Engineer: The target is alkylhydroperoxidase from the Bacillus cereus group.

Target sequence: MERISLSDVGETKFQKLLGHCPEILQSWSSLEKTLYETGSLSKELKEQVRRTLAYGNECPYCMAKGKPDDRQKVEAISVAVTFAKIFVHNRSEIDDAMFDVLKQYWSEAEIVELCAYICFITASQQLGFLFQLQSGE

Starting minibinder: QKAKNYKVRIEVGPDTTYTITLKNVKDLKKLLKSVRQAQEEIEDQPDISLYFYDEDGNEIDVSEDVDDEEPSSLASFFLMLLFGQ

Backbone model:
């Protein structure tokens, strides 16, 4: 049972919760679309990062959408997933040396894209946690 | 330690290789120590081999003996990458 009742605005459970505040839902959904559908980072990378973050951010609704692959086929995706794990579990360890590793895989623009995606997904999944959003409900 | 461009080749099983540049010998030593400790502690681990090179491309021998026992963010990063902790 959700902490906040679902509104009748929006398509998914998450959207219906934000639908209590339609302007927030509109802006949130617009940014989500941009971050997921544009840029230089692959959709596979974004999906594996999202799945990784869901478990670290403890959002059951988000976790039910799939778990990350046990092993990544693409080296750069392994690095991105690892960075996401450190972000969600040990954020204070992120430093210049880690970014020097990221720069060996990506341009600065791509690193900004990765970090923006990680932070946005985290915010969304923390809302799922706060609202106790459950799968199949 | 003087900043230099050391390379580490990390082979994980038969088909995965990472090649990473690190800037000092201390980070090489901490990485090596952390990986060997994890290999001793983790039962179901991938085969991991580490090779270190100086900036001229010559393979160098790196010891685990570090004077600074402070945790390294790079070692933590690579432990997570290699062992999925």

Analyst: All structures and binding outcomes here are predictions, with no experiment behind them.

Engineer: True or false: Ser73Phe in the binder strengthens binding to the target.

Analyst: False; predicted binding gets far weaker. Ser73 sits in a binder loop and hydrogen-bonds to the target's Asp95. A phenylalanine side chain cannot make that bond and needs much more room. Either could be the cause, but the variant has no reliable predicted placement to inspect.

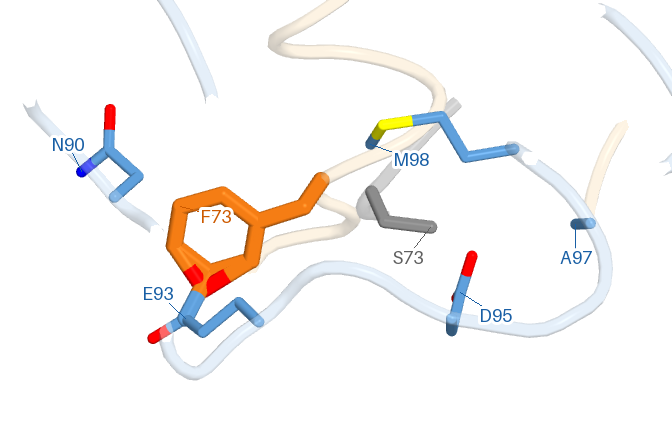
Ser73Phe near target Glu93, Asp95 and Ala97, with the old side chain gray, the new one orange and target residues blue. Here and below, any dashes link polar atoms that lie close in one sampled model; some don't hold up in repeat predictions, and the text doesn't count them.

Engineer: Suppose Tyr18Asn were present. Would this become a poorer binder?

Analyst: Yes, a far poorer one in the prediction. Tyr18, on the binder's second strand, lies against target Glu75 and Ser78. With asparagine, no dependable binding arrangement emerges, which suggests that a small polar group cannot replace the ring's broad surface.

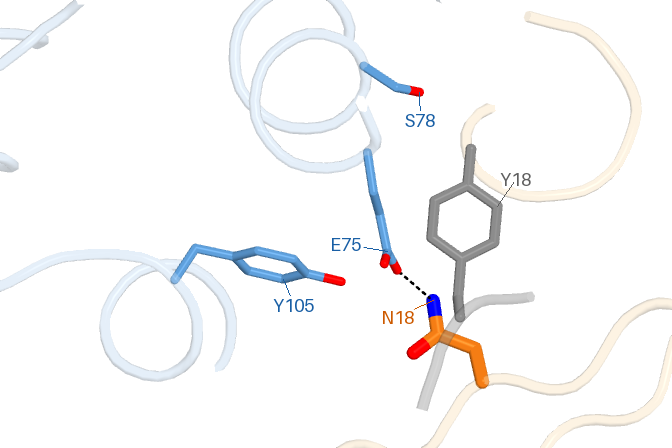
Tyr18Asn with target Glu75, Ser78 and Tyr105.

Engineer: Should I expect Val12Gln, Ser73Tyr and Phe77Thr to leave binding intact, or change it?

Analyst: Expect a large change for the worse. Phe77, on the binder's second helix, nestles among target Thr82, Phe83, Ile86, Met98 and Val101, a mostly hydrophobic patch that threonine probably underfills. The variant also gives up Ser73 and the first-strand Val12, which grazes target Arg71. Its placement is uncertain, and no single substitution can be blamed.

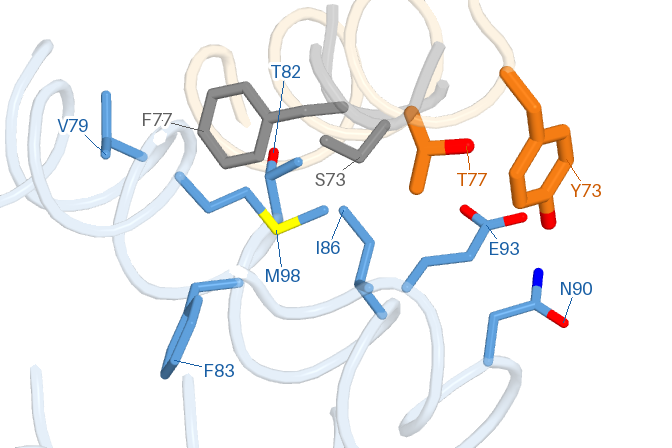
Phe77Thr and Ser73Tyr, laid onto the parent's pose, with target Thr82, Ile86, Glu93 and Met98.

Engineer: Following Asp15Glu, how does the binder compare with the parent sequence?

Analyst: It is predicted to bind comparably. The binder's loop residue Asp15 only brushes target Arg71, and the longer glutamate keeps the charge but finds no lasting partner. Little seems to be at stake here, and the starting design remains the parent sequence.

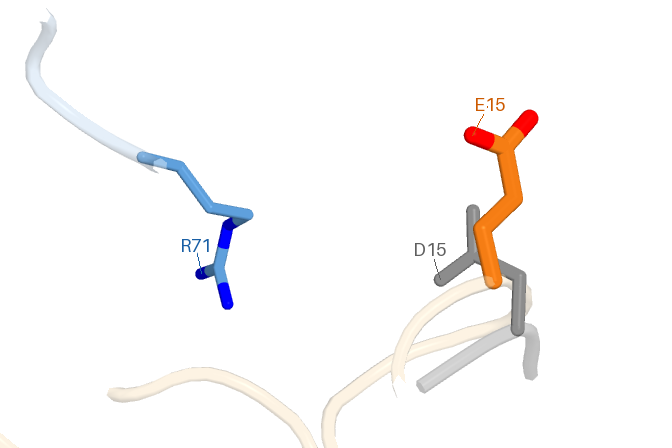
Asp15Glu with target Arg71.

Engineer: True or false: Val12Ile, Ser73Tyr, Phe77Asn and Leu81Lys together strengthen binding.

Analyst: False; computed binding gets much weaker, and the complex is poorly defined. In the parent, Leu81 on the second helix rests against target Ser78 and Thr82. Putting a charge there and a polar group at 77 plausibly spoils the helix's hydrophobic face, though the loss of Ser73 and the change at peripheral Val12 cannot be separated out.

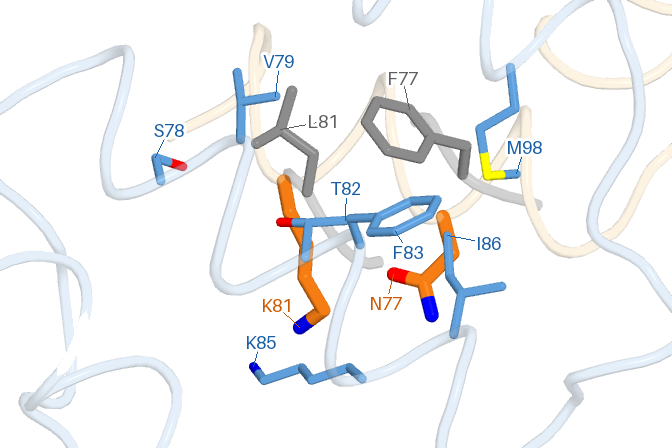
Phe77Asn and Leu81Lys with target Ser78, Thr82, Ile86 and Met98.

Engineer: Suppose Thr21Lys were present. Would the binder be poorer for it?

Analyst: No, it is predicted to be better. This second-strand position keeps its backbone hydrogen bond to target Gln104, and lysine now also lies against that residue. Its long side chain probably supplies useful contact surface, even though binder Ile20 loses touch with target Tyr105. This variant becomes the parent sequence.

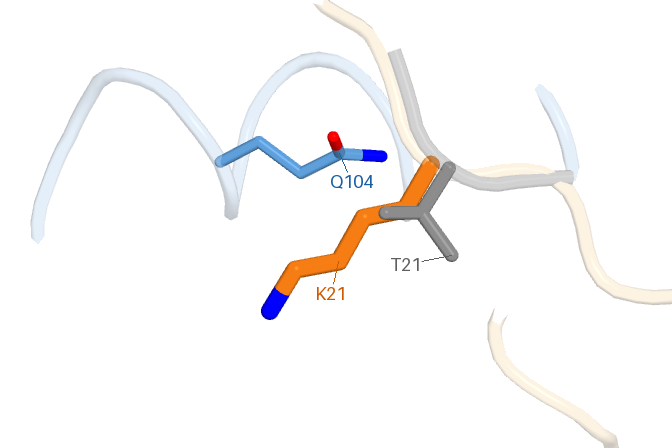
Thr21Lys with target Gln104.

Engineer: Should I expect Lys21Gln, Phe77Gln and Met80Thr to preserve binding, or change it?

Analyst: Change it, greatly for the worse, according to the prediction. The parent's Lys21 meets target Gln104, its Phe77 occupies the hydrophobic patch, and its helical Met80 touches target Thr82 and Lys85. The variant cannot be placed reliably, but trading two large nonpolar side chains for polar ones is a likely cost.

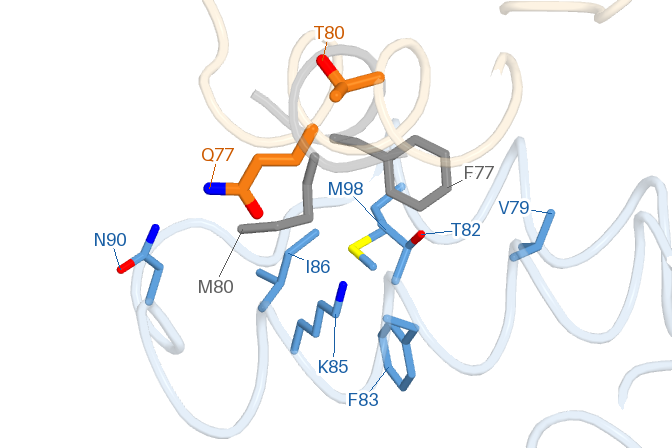
Phe77Gln and Met80Thr with target Thr82, Lys85, Ile86 and Met98.

Engineer: Following Val25Glu, Leu74Val and Met80Ile, how does binding compare with the parent sequence?

Analyst: It is predicted to be better. On the binder's second helix, Ile80 keeps target Thr82 and exchanges Lys85 for Ile86, a natural partner for a branched hydrocarbon. Val74 reaches target Val101 as well as Ala97, while position 25, on the first helix, stays out of the interface.

Elsewhere, binder Pro46, Ser73 and Phe77 gain contact with target Arg71, Met98 and Phe83, respectively, while binder Ile20, Lys21 and Leu81 stop leaning on target Val101, Gln104 and Ser78. No substitution can take sole credit, and all three carry forward.

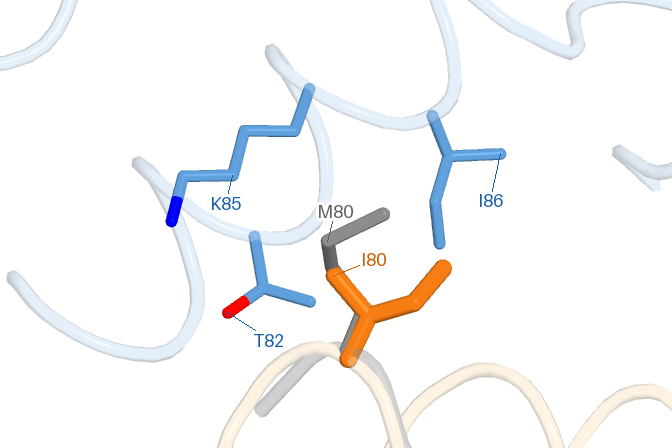
Met80Ile with target Thr82, Lys85 and Ile86.

Engineer: True or false: Tyr18Phe, Val74Leu, Ser76Arg and Leu82Ile strengthen binding.

Analyst: True, modelled binding improves. On the binder's second helix, Ser76 has no steady partner, whereas Arg76 lies along target Asn90 and Glu93, hydrogen-bonding to the first and forming a salt bridge with the second. The restored Leu74 adds target Met98, and Ile82 gains a backbone hydrogen bond to target Arg71. Phe18 loses the hydrogen bond to target Ser78 but still covers it and Glu75. The new charge pair is an appealing explanation, though it is not isolated. All four enter the parent sequence.

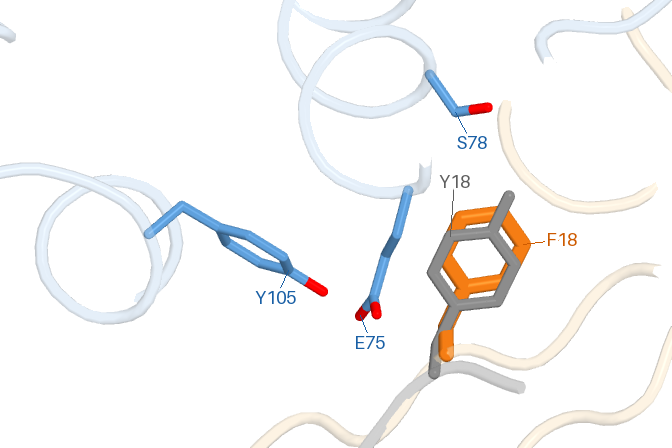
Tyr18Phe with target Glu75, Ser78 and Tyr105.

Engineer: Suppose Phe77Ile were present. Would this be a poorer binder?

Analyst: Yes, a much poorer one by prediction, with no trustworthy bound arrangement. The parent's Phe77 touches target Val79, Thr82, Ile86, Met98 and Val101. Isoleucine is hydrophobic too, so this lone substitution suggests that the patch needs the ring's reach and flat shape.

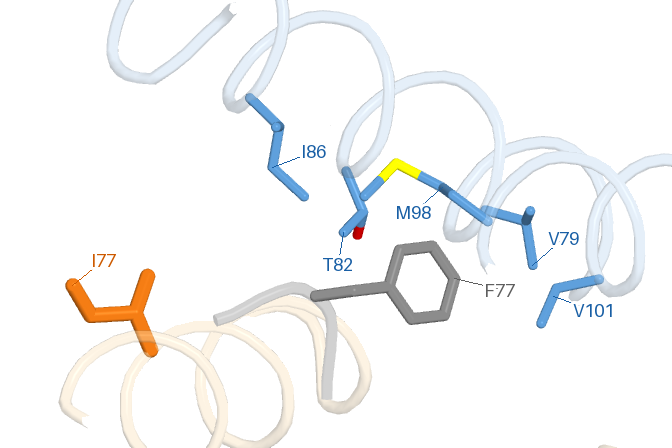
Phe77Ile, laid onto the parent's pose, with target Val79, Thr82, Ile86, Met98 and Val101.

Engineer: Should I expect Phe18Tyr, Lys21Thr, Glu64Ser and Arg76Leu to leave binding intact, or change it?

Analyst: Expect a change for the worse. Leu76 still touches target Asn90 and Glu93, but without the hydrogen bond or salt bridge. Thr21 keeps only the backbone bond to target Gln104, and binder Leu74 slips off target Met98 and Val101. Tyr18 regains its bond to target Ser78, apparently too little to compensate. Binder loop position 64 makes no lasting contact either way.

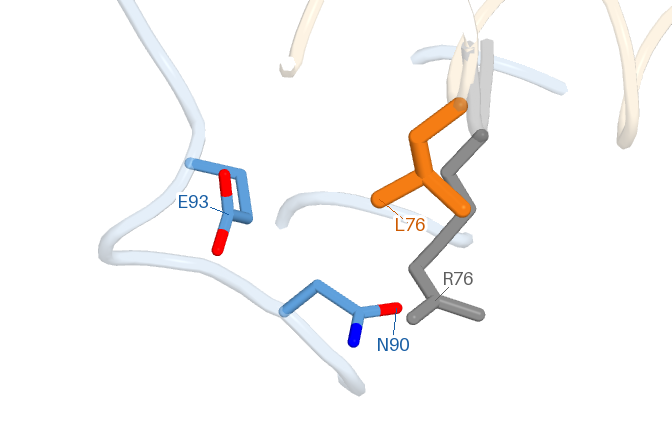
Arg76Leu with target Asn90 and Glu93.

Engineer: Following Pro46Lys, Arg76Phe, Ile80Thr and Gly84Ala, how does the binder compare with the parent sequence?

Analyst: It is predicted to bind worse. Phe76 meets target Ile86, Asn90 and Glu93 but cannot reproduce arginine's polar bonds, and the smaller Thr80 loses target Ile86. Binder Leu74 and Phe77 also shed hydrophobic contacts. In the binder's loops, Lys46 drops a faint contact with target Arg71, while Ala84 keeps the backbone bond to target Lys85. The losses along the helix seem the likeliest cause.

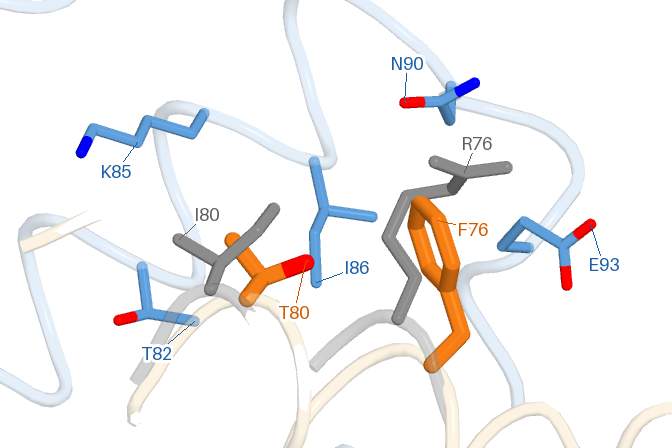
Arg76Phe and Ile80Thr with target Thr82, Lys85, Ile86, Asn90 and Glu93.

Engineer: True or false: Leu74Gly, Ile80Arg and Ile82Arg strengthen binding.

Analyst: False; predicted binding falls sharply, and the binder's position becomes uncertain. Glycine removes the side chain covering target Ala97, Met98 and Val101, and tends to loosen helices. Arg80 would bring positive charge near target Lys85 and the nonpolar Ile86. Whether Arg82 keeps the backbone bond to target Arg71 is unknown.

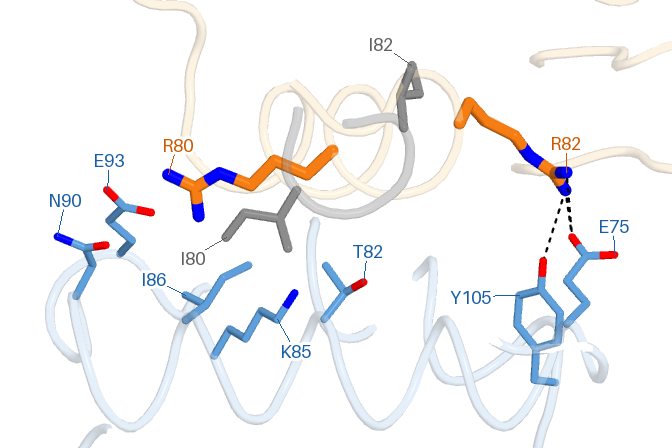
Ile80Arg and Ile82Arg with target Glu75, Thr82, Lys85 and Ile86.

Engineer: Suppose Phe18Val, Arg76Asn, Phe77Tyr and Phe83Gln were present. Would binding be poorer?

Analyst: Yes, far poorer as modelled. Val18 keeps target Glu75 but loses Ser78, and the short Asn76 scarcely reaches target Glu93. Tyr77 stays in the patch and hydrogen-bonds to the backbone of target Val79, though burying its hydroxyl may cost more than that bond returns. Gln83 loses only a glancing contact with target Arg71. Several of these changes may contribute.

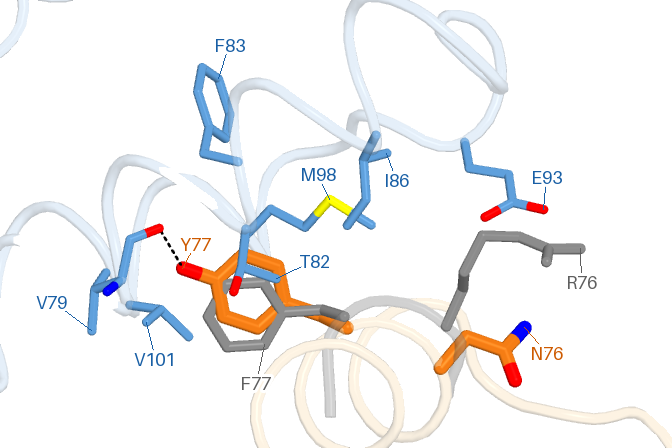
Phe77Tyr and Arg76Asn with target Val79, Ile86, Glu93 and Met98.

Engineer: Should I expect Val8Ala, Phe18Tyr, Ser73Tyr and Arg76Asp to leave binding as it is, or change it?

Analyst: Change it, with a large predicted loss. Asp76 puts a negative charge beside target Glu93, probably turning attraction into repulsion. Tyr73 merely skims target Asp95, where serine makes a hydrogen bond, and Tyr18 here touches only target Glu75. Position 8, on the binder's first strand, stays clear of the target, so any effect there would be indirect.

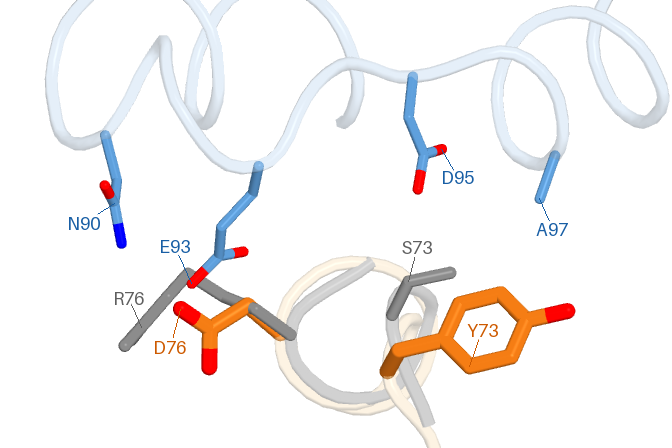
Arg76Asp and Ser73Tyr with target Asn90, Glu93, Asp95 and Ala97.

Engineer: Following Arg76His, Phe77Asn and Gly84Ile, how does the variant compare with the parent sequence?

Analyst: Its computed binding is far worse, and no credible complex emerges. Histidine is shorter than arginine and mostly neutral, so it likely pairs poorly with target Glu93, while asparagine is ill suited to the hydrophobic patch. Ile84 might also disturb the loop's backbone bond to target Lys85.

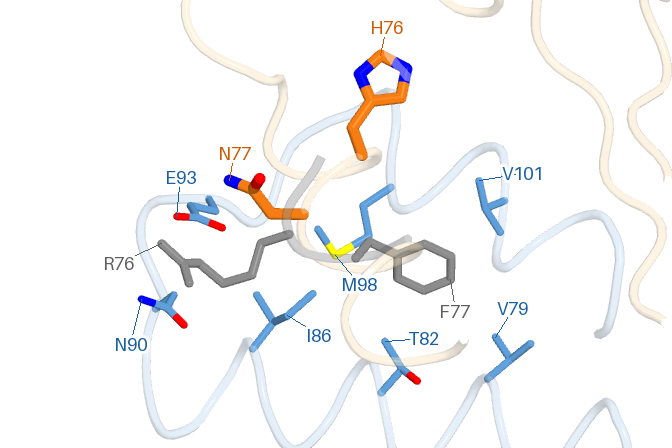
Phe77Asn and Arg76His, laid onto the parent's pose, with target Ile86, Asn90, Glu93 and Met98.

Engineer: True or false: Phe18Ile, Ile20Met and Lys21Arg strengthen binding.

Analyst: False; predicted binding gets weaker. Along the binder's second strand, Ile18 loses target Ser78, Met20 adds target Tyr105 to its contact with Val101, and Arg21 engages target Gln104 as lysine does. Binder Arg76 loses its hydrogen bond to target Asn90, but binder Asp15 gains a salt bridge to target Lys73, and binder Thr19 a backbone bond to target Tyr105. These mixed changes do not clearly explain the decline.

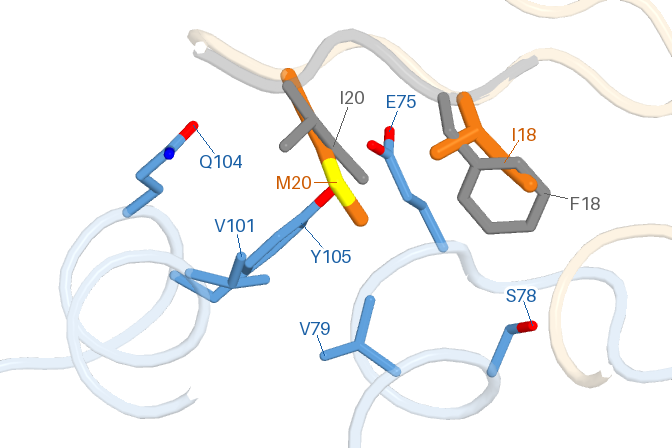
Ile20Met and Phe18Ile with target Glu75, Ser78, Val101 and Tyr105.

Engineer: Suppose Asp27Glu were present. Would this become a poorer binder?

Analyst: No, it is predicted to be about as good as before. Neither acid at this first-helix position engages the target. The backbone bond from binder Ile82 to target Arg71 disappears, hinting that it matters little. The parent sequence is kept.

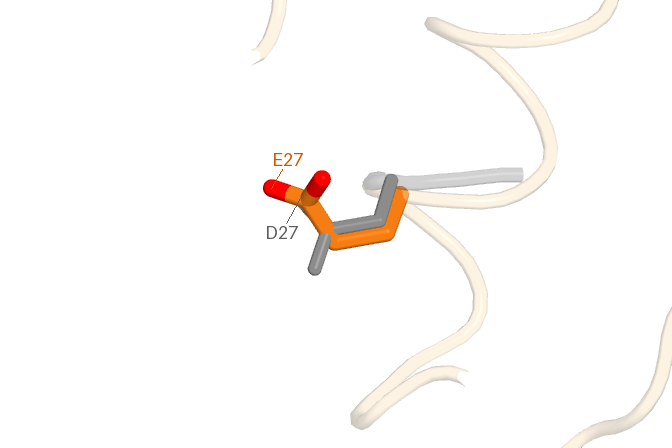
Asp27Glu, with no target residue close enough to be drawn.

Engineer: Should I expect Lys21Arg, Phe77Leu, Ile82Phe and Phe83Tyr to leave binding intact, or change it?

Analyst: Expect it to become much worse. In the parent, Lys21 engages target Gln104, Ile82 and Phe83 lie by target Arg71, and Phe77 fills the hydrophobic patch. The variant has no convincing placement. Losing the ring at 77 is the leading suspect, given Phe77Ile, although the other substitutions may add to it.

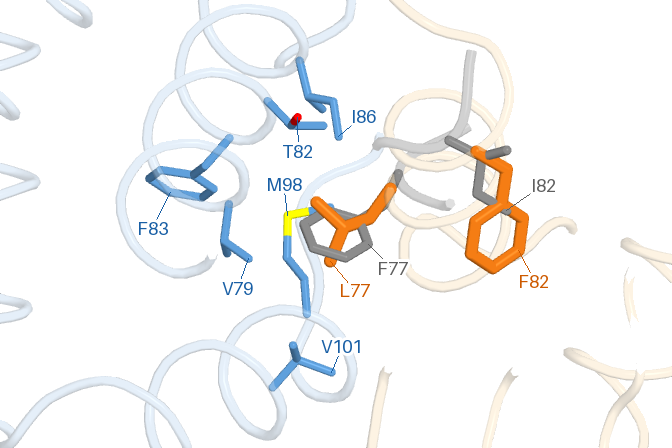
Phe77Leu and Ile82Phe with target Val79, Thr82, Ile86, Met98 and Val101.

Engineer: Which design is best overall?

Analyst: The one carrying Tyr18Phe, Thr21Lys, Val25Glu, Ser76Arg, Met80Ile and Leu82Ile, with position 74 back at leucine. It is predicted to bind far better than the start, through a confidently modelled interface.

Final sequence: QKAKNYKVRIEVGPDTTFTIKLKNEKDLKKLLKSVRQAQEEIEDQPDISLYFYDEDGNEIDVSEDVDDEEPSSLARFFLILIFGQ

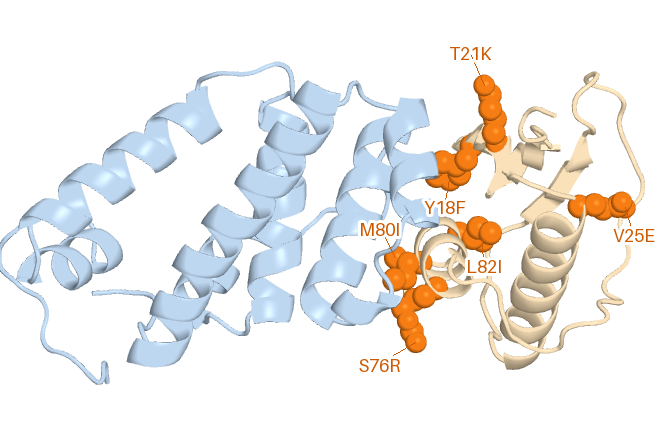
The whole final complex, with the target pale blue, the binder pale orange and side chains that differ from the start as orange spheres.

Engineer: What does this target want from a binder?

Analyst: The predictions favor a helix that sets Phe77 against the target's Val79, Thr82, Ile86, Met98 and Val101, flanked by nonpolar binder residues Leu74, Ile80 and Leu81. At the acidic edge, they favor a small hydrogen-bond donor, Ser73, for target Asp95, and a long positive side chain, Arg76, for target Glu93 and Asn90. On the binder's strand, they favor an aromatic ring at 18 over target Glu75 and Ser78, a nonpolar residue at 20 by target Val101, and lysine at 21 alongside target Gln104.

They disfavor smaller, aliphatic or polar replacements at 77, bulky rings at 73, a small polar residue at 18, negative charge at 76, and polar or charged groups on the helix's hydrophobic face. The evidence is most direct at binder positions 18, 21, 73 and 77, where single substitutions shift predicted binding; the rest is inferred from combined changes.